The binder covers a patch of the target built from two neighbouring pieces: a set of loops rich in backbone groups and positive charge, and the helices beside them, which offer a mixture of greasy and polar side chains. The target is a TIGR01244 family sulfur transferase from Alteromonas, and the binder is a 75-residue helical miniprotein.

Target sequence: MEPKKLSSSMTVSPQISASDVKKIKALGYTVIICNRPDNESEDQVNFDVIKKIANTEEIDAIYQPVIAGKISSTDITTFKSILEKASGPVFAYCRTGNRSETLWSQATSHENRG
Starting binder sequence: LKRLFKKLLKKYGFSKKAQKMLINAYDDYPETPNEKQVEKIVKEAKKFYKNKDKNMSDFEITQEIYQIFEKVIKQ

The predicted pose of the binder on its target:
């Protein structure tokens, strides 16, 4: 797991394993967001595996898949809503972390309203 | 081959920022282009950057880069 901390409240990462969920909880994250569609690779740990362990560890896991190059305004708004509702730091992942970072960057760049 | 892709980006004179954006797309796109596809992607990307609207955001540029990959690979 090679996470990239984007702010005090936001970390992005490449694909995580089942065993990473407990570590993420232990580090103080309150939400895991999966931005990677299930079955993108044959050997991928799909979201159901992550969600089941997250339930056991009492950390929220949210499935919000996006396709590289096809991130919509709705995807950005949904991601922003998840960030606004989170009670603590958020951990988002996809294949490389790039899609999760793009979503974060777009969601936070729209915060120019007073 | 990723090394060939990087070499061609330098050869074609992309800015440092453009190279980073193109490399990120190479890493994240689900399919790895072959040598012929790499060459075509670089040529199409140069054409895009030459003709793009100067006001185009980084997000919009990234989406267009992925469309170039899709067009060339799915051709």
């Amino acid at each position: 797991m090679e996470p990239k901390k984007l702010s005090s409240s936001m970390t992005v990462s490449p694909q995580i394993s089942a065993s990473d969920v407990k570590k993420i909880k232990a580090l103080g994250y309150t939400v895991i967001i999966c931005n990677r569609p299930d079955n993108e690779s044959e050997d991928q740990v799909n979201f159901d595996v992550i969600k089941k362990i997250a339930n056991t560890e009492e950390i929220d896991a949210i499935y919000q898949p996006v396709i590289a190059g096809k991130i919509s305004s709705t995807d950005i708004t949904t991601f922003k809503s998840i960030l606004e509702k989170a009670s603590g730091p958020v951990f988002a992942y996809c294949r490389t972390g790039n899609r999760s970072e793009t979503l974060w960057s777009q969601a936070t760049s729209h915060e120019n309203r007073g | 081959l990723k090394r060939l892709f990087k070499k061609l980006l330098k050869k074609y004179g992309f800015s440092k920022k453009a190279q980073k954006m193109l490399i990120n797309a190479y890493d994240d796109y689900p399919e790895t282009p072959n040598e012929k596809q790499v060459e075509k992607i670089v040529k199409e990307a140069k054409k895009f950057y030459k003709n793009k609207d100067k006001n185009m955001s980084d997000f919009e540029i990234t989406q267009e880069i992925y469309q170039i990959f899709e067009k060339v690979i799915k051709q």

Everything here is computed, not measured: the structures are models, and each verdict on binding rests on how a structure prediction model rates the interface.

On the target, the loops contribute Glu40, Ala68 to Ile71 and Cys94 to Thr96, and the helices contribute Ile76, Asn98, Arg99, Thr102 and Gln106. The binder reaches them mainly through helix 2 and helix 4. Each variant below is compared with the parent sequence, meaning the best design so far, which at first is the starting design.

## Position 55, in a loop

Binder Asn55 has no steady contact with the target. Is there any binding penalty from Asn55→Lys?

None, and no bonus either: predicted binding stays about the same, and the parent sequence is kept. Lys55 makes no steady contact either. The added positive charge probably sits too far from the target to matter.

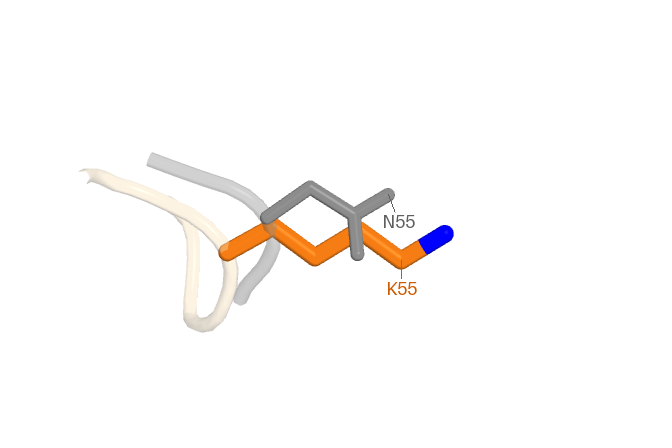
Close-up of Asn55→Lys, with the old side chain in gray and the new one in orange; no target residue, which would be blue, is close enough to be drawn. Throughout, dashed lines are the polar contacts of just the one model drawn; the description keeps to bonds found in a majority of the models.

## Position 70, on helix 4

Binder Glu70 forms a salt bridge with target Lys70. Could you say whether Glu70→Asp is a favourable change for binding the target?

It is neutral, neither favourable nor harmful by prediction, so Glu70 stays. Asp70 keeps the negative charge but has no steady contact with the target, perhaps because its side chain is shorter. The salt bridge seems to add little to the predicted binding.

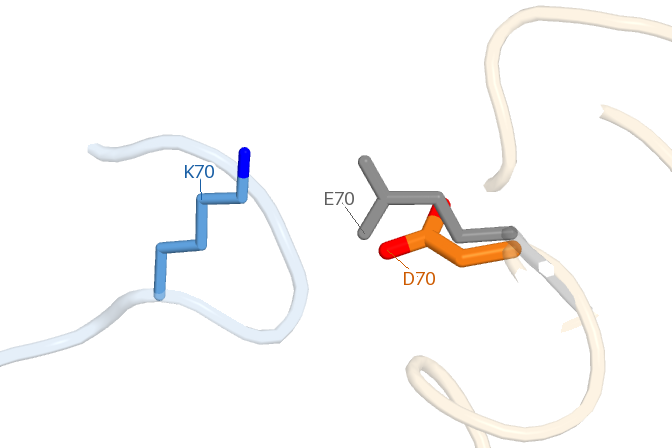
Close-up of Glu70→Asp, with target Lys70.

## Position 28, on helix 2

Binder Asp28 hydrogen-bonds to target Thr96, rests against it, and forms a salt bridge with target Arg99. Is Asp28→Tyr a good idea or a bad idea for binding?

A bad idea: predicted binding drops, and the parent sequence stands. The model does not place Tyr28 with confidence, so its new contacts are unknown. The likely cost is the lost negative charge, which tyrosine cannot supply to Arg99.

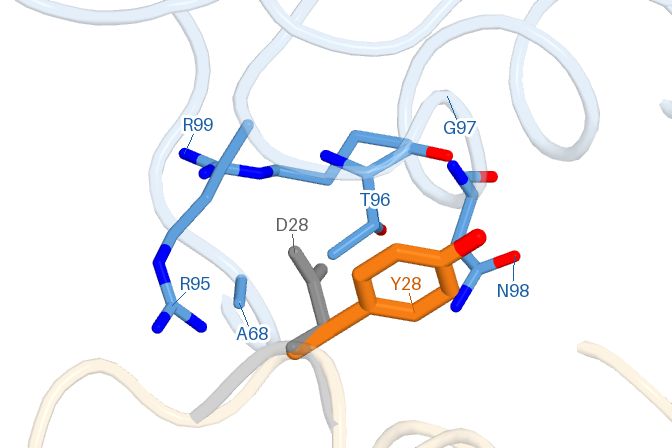
Close-up of Asp28→Tyr, the variant laid onto the earlier design's pose, with target Arg95, Thr96, Asn98 and Arg99 among the residues drawn.

## Position 27, on helix 2

Binder Asp27 meets the target through its backbone, which hydrogen-bonds to target Arg95. Does Asp27→Lys make the binder stick better to the target?

No, predicted binding stays roughly where it was, and Asp27 is retained. The placement of Lys27 is uncertain. Since the parent contact comes from the backbone, the side chain may matter less here, even when its charge is reversed.

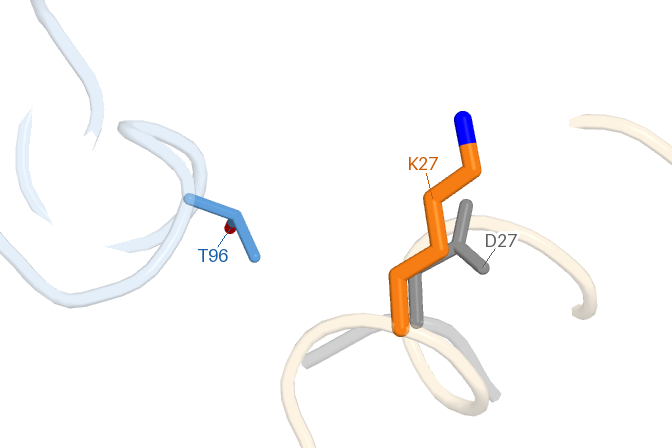
Close-up of Asp27→Lys, with target Thr96.

## Position 66, on helix 4

Binder Tyr66 lies against target Ala68 and Gly69. Does Tyr66→Trp favour or disfavour binding to the target?

It disfavours binding, according to the prediction, and Tyr66 remains. The model gives no dependable position for Trp66. Tryptophan is also aromatic, so an aromatic ring alone does not seem to be enough; its greater bulk may be hard to fit.

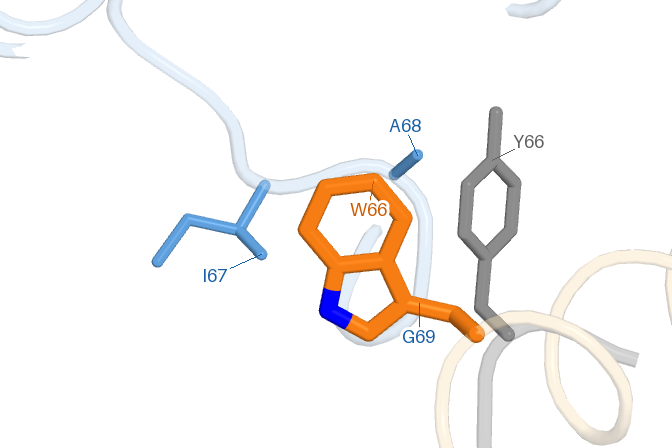
Close-up of Tyr66→Trp, with target Ile67, Ala68 and Gly69.

## Position 27, with the acid kept

In the parent sequence, the backbone of binder Asp27 hydrogen-bonds to target Arg95. Does Asp27→Glu, which keeps the charge and lengthens the side chain, carry any binding penalty?

None, and no bonus: predicted binding is about the same, and the parent sequence does not change. Glu27 only grazes target Arg95 and Thr96. Like the lysine variant, this suggests that the side chain here has some freedom.

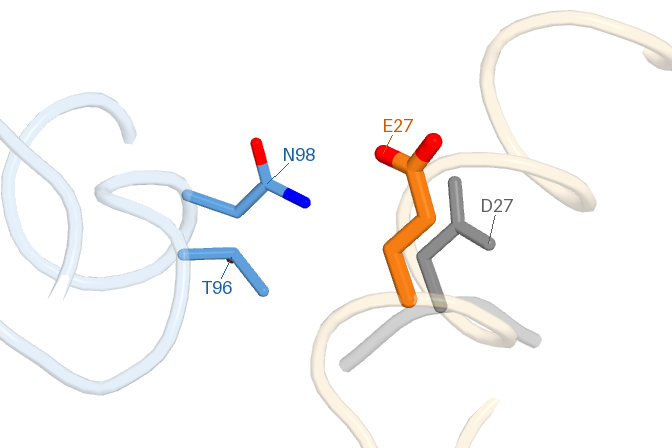
Close-up of Asp27→Glu, with target Thr96 and Asn98.

## Position 63, on helix 4

The side chain of binder Gln63 hydrogen-bonds to the backbone of target Lys70 and Ile71, and also rests against target Gly69. Is Gln63→Ala a favourable change for binding?

No, unfavourable: the variant is predicted to bind worse, and Gln63 stays. Ala63 has no reliable modelled position. Alanine's small, nonpolar side chain cannot make the hydrogen bonds that glutamine makes, which probably accounts for the loss.

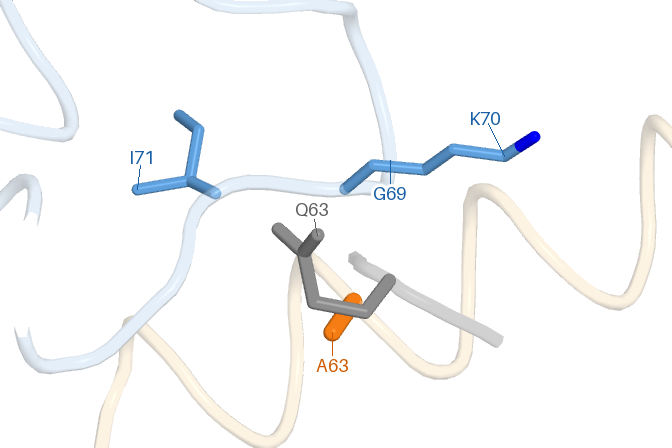
Close-up of Gln63→Ala, with target Gly69, Lys70 and Ile71.

## Positions 66 and 70 together

Binder Tyr66 lies against target Ala68 and Gly69, while binder Glu70 pairs with target Lys70. With Tyr66→Thr and Glu70→Tyr made together, is this a good idea or a bad one for binding?

A bad idea; predicted binding drops, and neither replacement is carried forward. Neither new side chain is placed with confidence. The pair removes an aromatic ring at one position and a negative charge at the other, and this variant cannot say how the loss divides between them.

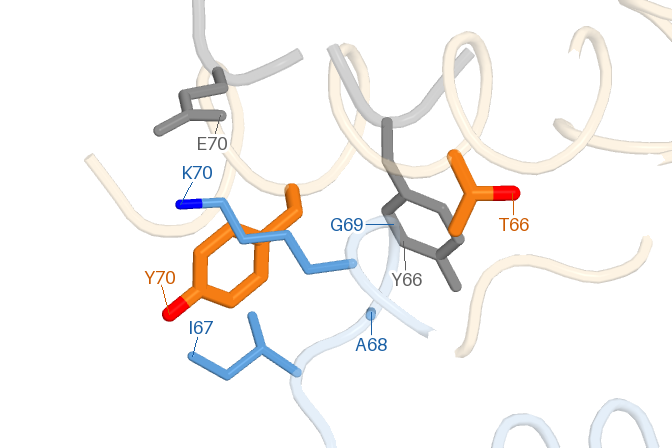
Close-up of Tyr66→Thr and Glu70→Tyr, with target Ile67, Ala68, Gly69 and Lys70.

## Position 28, with a greasy side chain

Binder Asp28 still holds target Thr96 by a hydrogen bond and target Arg99 by a salt bridge. Does Asp28→Leu make the binder stick better?

No, it makes predicted binding worse, and Asp28 is kept. Leu28 has no trustworthy pose. Leucine has neither charge nor polar groups, so it can replace neither interaction; that is the probable reason.

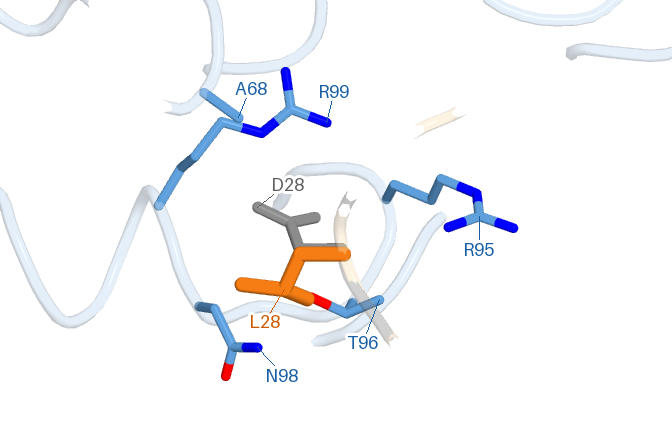
Close-up of Asp28→Leu, the variant laid onto the earlier design's pose, with target Ala68, Arg95, Thr96, Asn98 and Arg99.

## Position 62, on helix 4

Binder Thr62 has no steady contact with the target. Does Thr62→Glu favour or disfavour binding?

It favours binding, by a plain predicted margin, and Glu62 joins the parent sequence. The new side chain hydrogen-bonds to target Thr102 and rests against it. Glutamate is longer than threonine, which probably lets it reach a polar partner that was out of range.

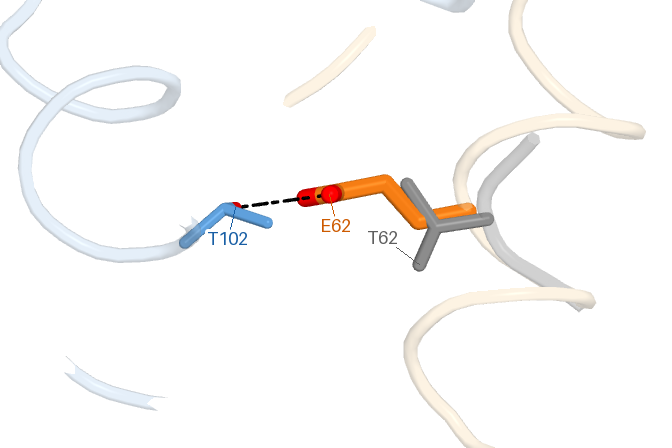
Close-up of Thr62→Glu, with target Thr102.

## Position 31, in a loop

Binder Glu31 makes no steady contact with the target. Is there any binding penalty from Glu31→Ile?

None, and no gain: binding is predicted to be about the same, and Glu31 stays. Ile31 does not touch the target steadily either, so swapping a charged side chain for a greasy one probably has little to act on here.

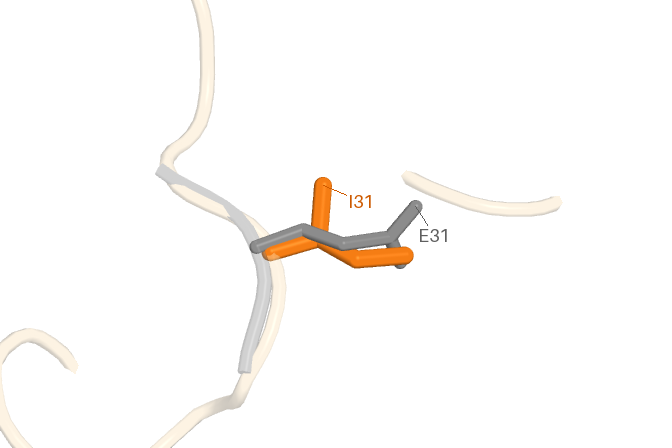
Close-up of Glu31→Ile; no target residue is close enough to be drawn.

## Position 66, without the ring

Binder Tyr66 lies against target Ala68 and Gly69. Would you call Tyr66→Met a favourable change for binding the target?

No, it is strongly unfavourable: predicted binding falls far below that of the parent sequence, which is kept. Met66 is not confidently placed. Methionine is greasy but has neither ring nor hydroxyl, so greasiness alone seems a poor substitute for tyrosine.

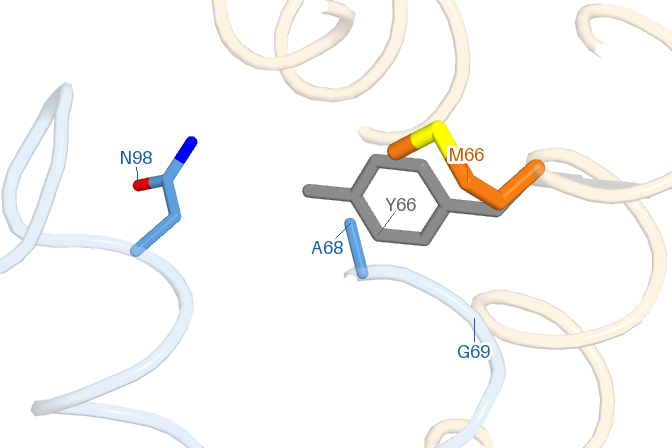
Close-up of Tyr66→Met, with target Ala68, Gly69 and Asn98.

## Positions 35 and 60 together

Binder Glu35, on helix 3, and Glu60, on helix 4, have no steady contact with the target. Are Glu35→Lys and Glu60→Asn, made together, a good idea or a bad idea?

A good idea: predicted affinity rises, and both replacements enter the parent sequence. Yet neither Lys35 nor Asn60 touches the target steadily, and binder Asn24 loses its packing against target Asn98. The contacts do not explain the gain, and nothing here shows which replacement matters.

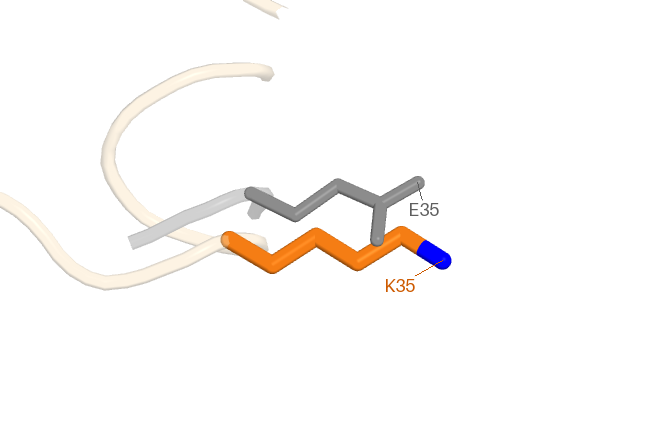
Close-up of Glu35→Lys; no target residue is close enough to be drawn.

## Position 16, on helix 2

Binder Lys16 has no steady contact with the target. Does Lys16→Pro make the binder stick better?

No, predicted binding stays roughly where it was, and Lys16 is retained. Pro16 makes no steady contact. Proline can disturb a helix, but any such effect does not show in the predicted binding.

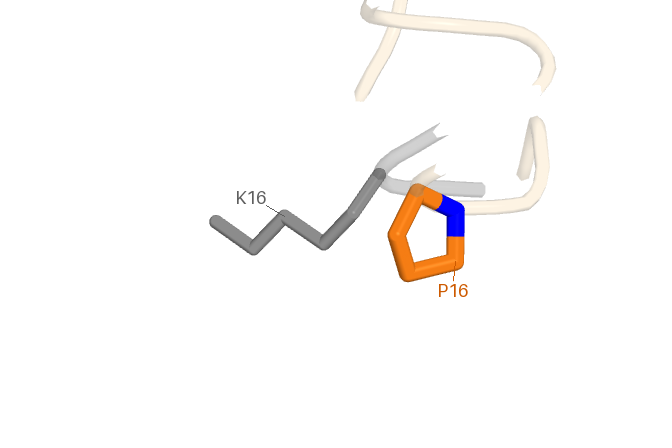
Close-up of Lys16→Pro; no target residue is close enough to be drawn.

## Positions 27 and 28 together

Binder Asp27 hydrogen-bonds through its backbone to target Arg95; binder Asp28 hydrogen-bonds to target Thr96 and pairs with target Arg99. Do Asp27→Trp and Asp28→Thr, as a pair, favour or disfavour binding?

They disfavour it heavily in the prediction, and both aspartates stay. Neither Trp27 nor Thr28 has a settled position. Losing the charge at position 28 is a likely contributor, though the bulky Trp27 may share the blame.

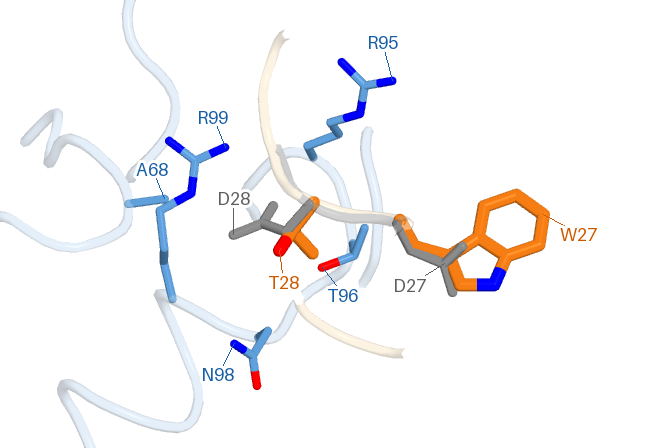
Close-up of Asp27→Trp and Asp28→Thr, the variant laid onto the earlier design's pose, with target Ala68, Arg95, Thr96, Asn98 and Arg99.

## Position 30, in a loop

Binder Pro30 rests against target Glu40, and its backbone hydrogen-bonds to target Arg95. Does Pro30→Gln bring any binding penalty?

Yes, a large one by prediction, so Pro30 remains. Where Gln30 goes is unclear. Proline is rigid and glutamine is flexible, so the replacement may loosen the loop that holds these contacts.

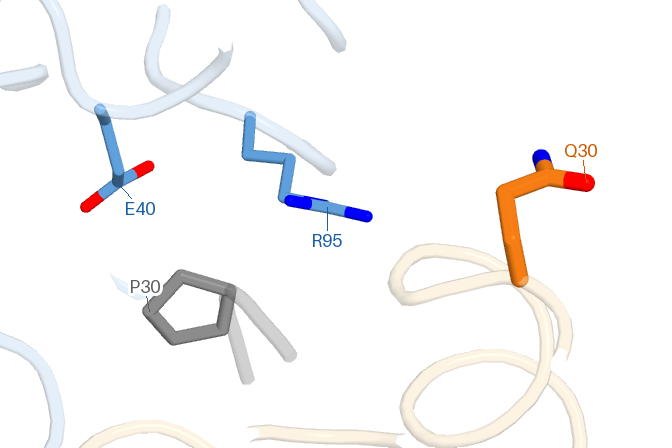
Close-up of Pro30→Gln, the variant laid onto the earlier design's pose, with target Glu40 and Arg95.

## Position 28, in the updated parent

The parent sequence now carries Glu62, Lys35 and Asn60, and binder Asp28 still contacts target Thr96 and Arg99. Is Asp28→Tyr favourable for binding in this setting?

No, unfavourable, and by a large predicted margin; Asp28 is kept. Tyr28 again lacks a confident placement. As before, the missing negative charge opposite Arg99 is the likely cause.

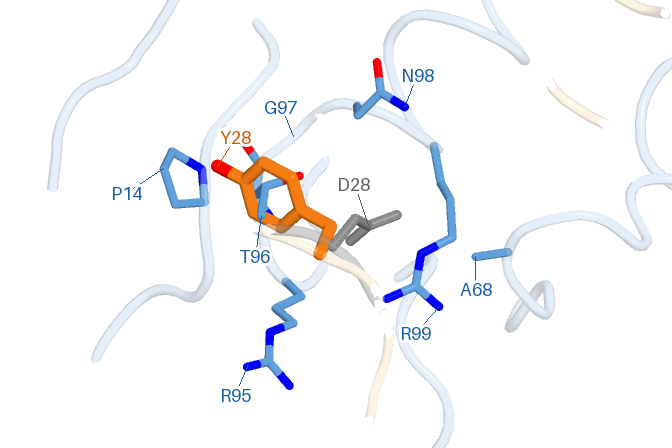
Close-up of Asp28→Tyr, the variant laid onto the earlier design's pose, with target Arg95, Thr96, Asn98 and Arg99 among the residues drawn.

## Position 59, on helix 4

Binder Phe59 nestles against target Ile71, Thr102 and Gln106. Is Phe59→Tyr, which adds a single hydroxyl, a good idea or a bad idea?

A bad idea; binding is predicted to drop steeply, and Phe59 stays. The model is unsure where Tyr59 sits. The ring is retained, so the added polar group is the probable problem, perhaps because it suits this partly greasy spot poorly.

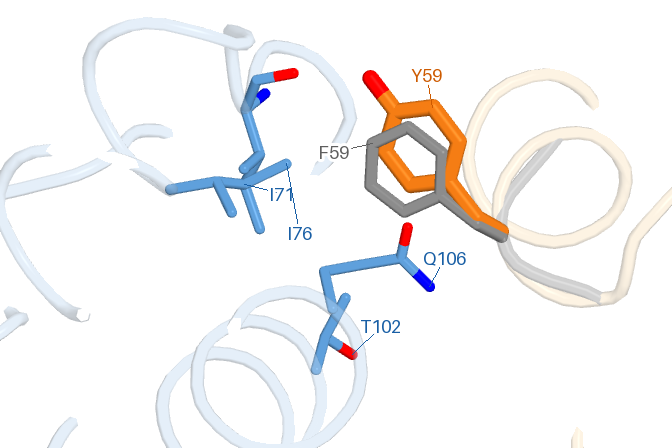
Close-up of Phe59→Tyr, the variant laid onto the earlier design's pose, with target Ile71, Ile76, Thr102 and Gln106.

## Position 69, on helix 4

Binder Phe69 has no steady contact with the target. Does Phe69→Ile make the binder stick better?

Yes, it improves predicted binding by a large margin, and Ile69 is carried forward. Ile69 does not touch the target steadily. Elsewhere, binder Asp28 gains a hydrogen bond to the backbone of target Thr96 and a contact with target Asn98. The effect therefore looks indirect, but the contacts do not show how it arises.

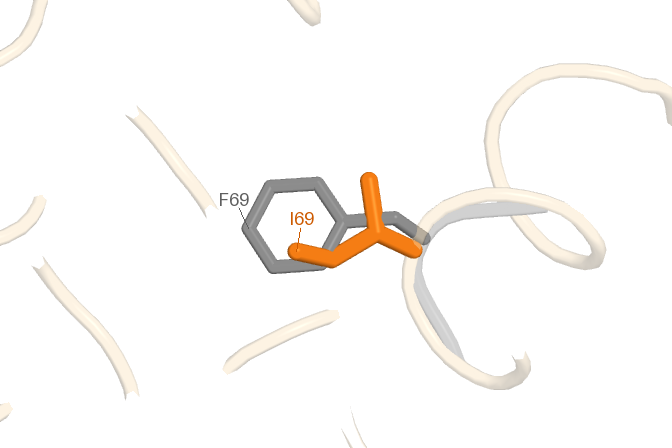
Close-up of Phe69→Ile; no target residue is close enough to be drawn.

## The best design and what the target wants

The last variant is the best overall. It carries Thr62→Glu, Glu35→Lys, Glu60→Asn and Phe69→Ile, and is predicted to bind far better than the starting design.

Final binder sequence: LKRLFKKLLKKYGFSKKAQKMLINAYDDYPETPNKKQVEKIVKEAKKFYKNKDKNMSDFNIEQEIYQIIEKVIKQ

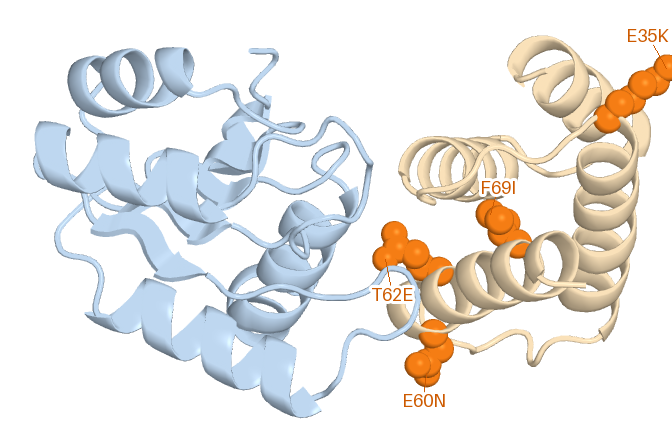
The whole final complex, with the target in pale blue, the binder in pale orange, and the side chains that differ from the start shown as orange spheres.

The predictions favor an acid at binder position 28, facing target Thr96 and Arg99: tyrosine and leucine both lose there, and threonine loses alongside a change at 27. They favor phenylalanine at 59, against Ile71, Ile76, Thr102 and Gln106, without an added hydroxyl. Position 66 wants tyrosine itself beside Ala68 and Gly69, since tryptophan and methionine both fare worse. Position 63 wants a side chain that can hydrogen-bond to the target's backbone, as glutamine does, and position 62 gains from a glutamate that reaches Thr102. Proline is preferred at 30, where glutamine is the only alternative tried.

Other positions are more forgiving. Position 27 accepts lysine or glutamate, and position 70 accepts a shorter acid despite losing its salt bridge; tryptophan at 27 and tyrosine at 70 appear only in losing pairs, so their own effects remain open. The gains from position 69 and from the pair at 35 and 60 come without direct contact, so residues away from the interface deserve testing too. Above all, the predictions advise against giving up the charge at 28, the tyrosine at 66 or the greasy face at 59.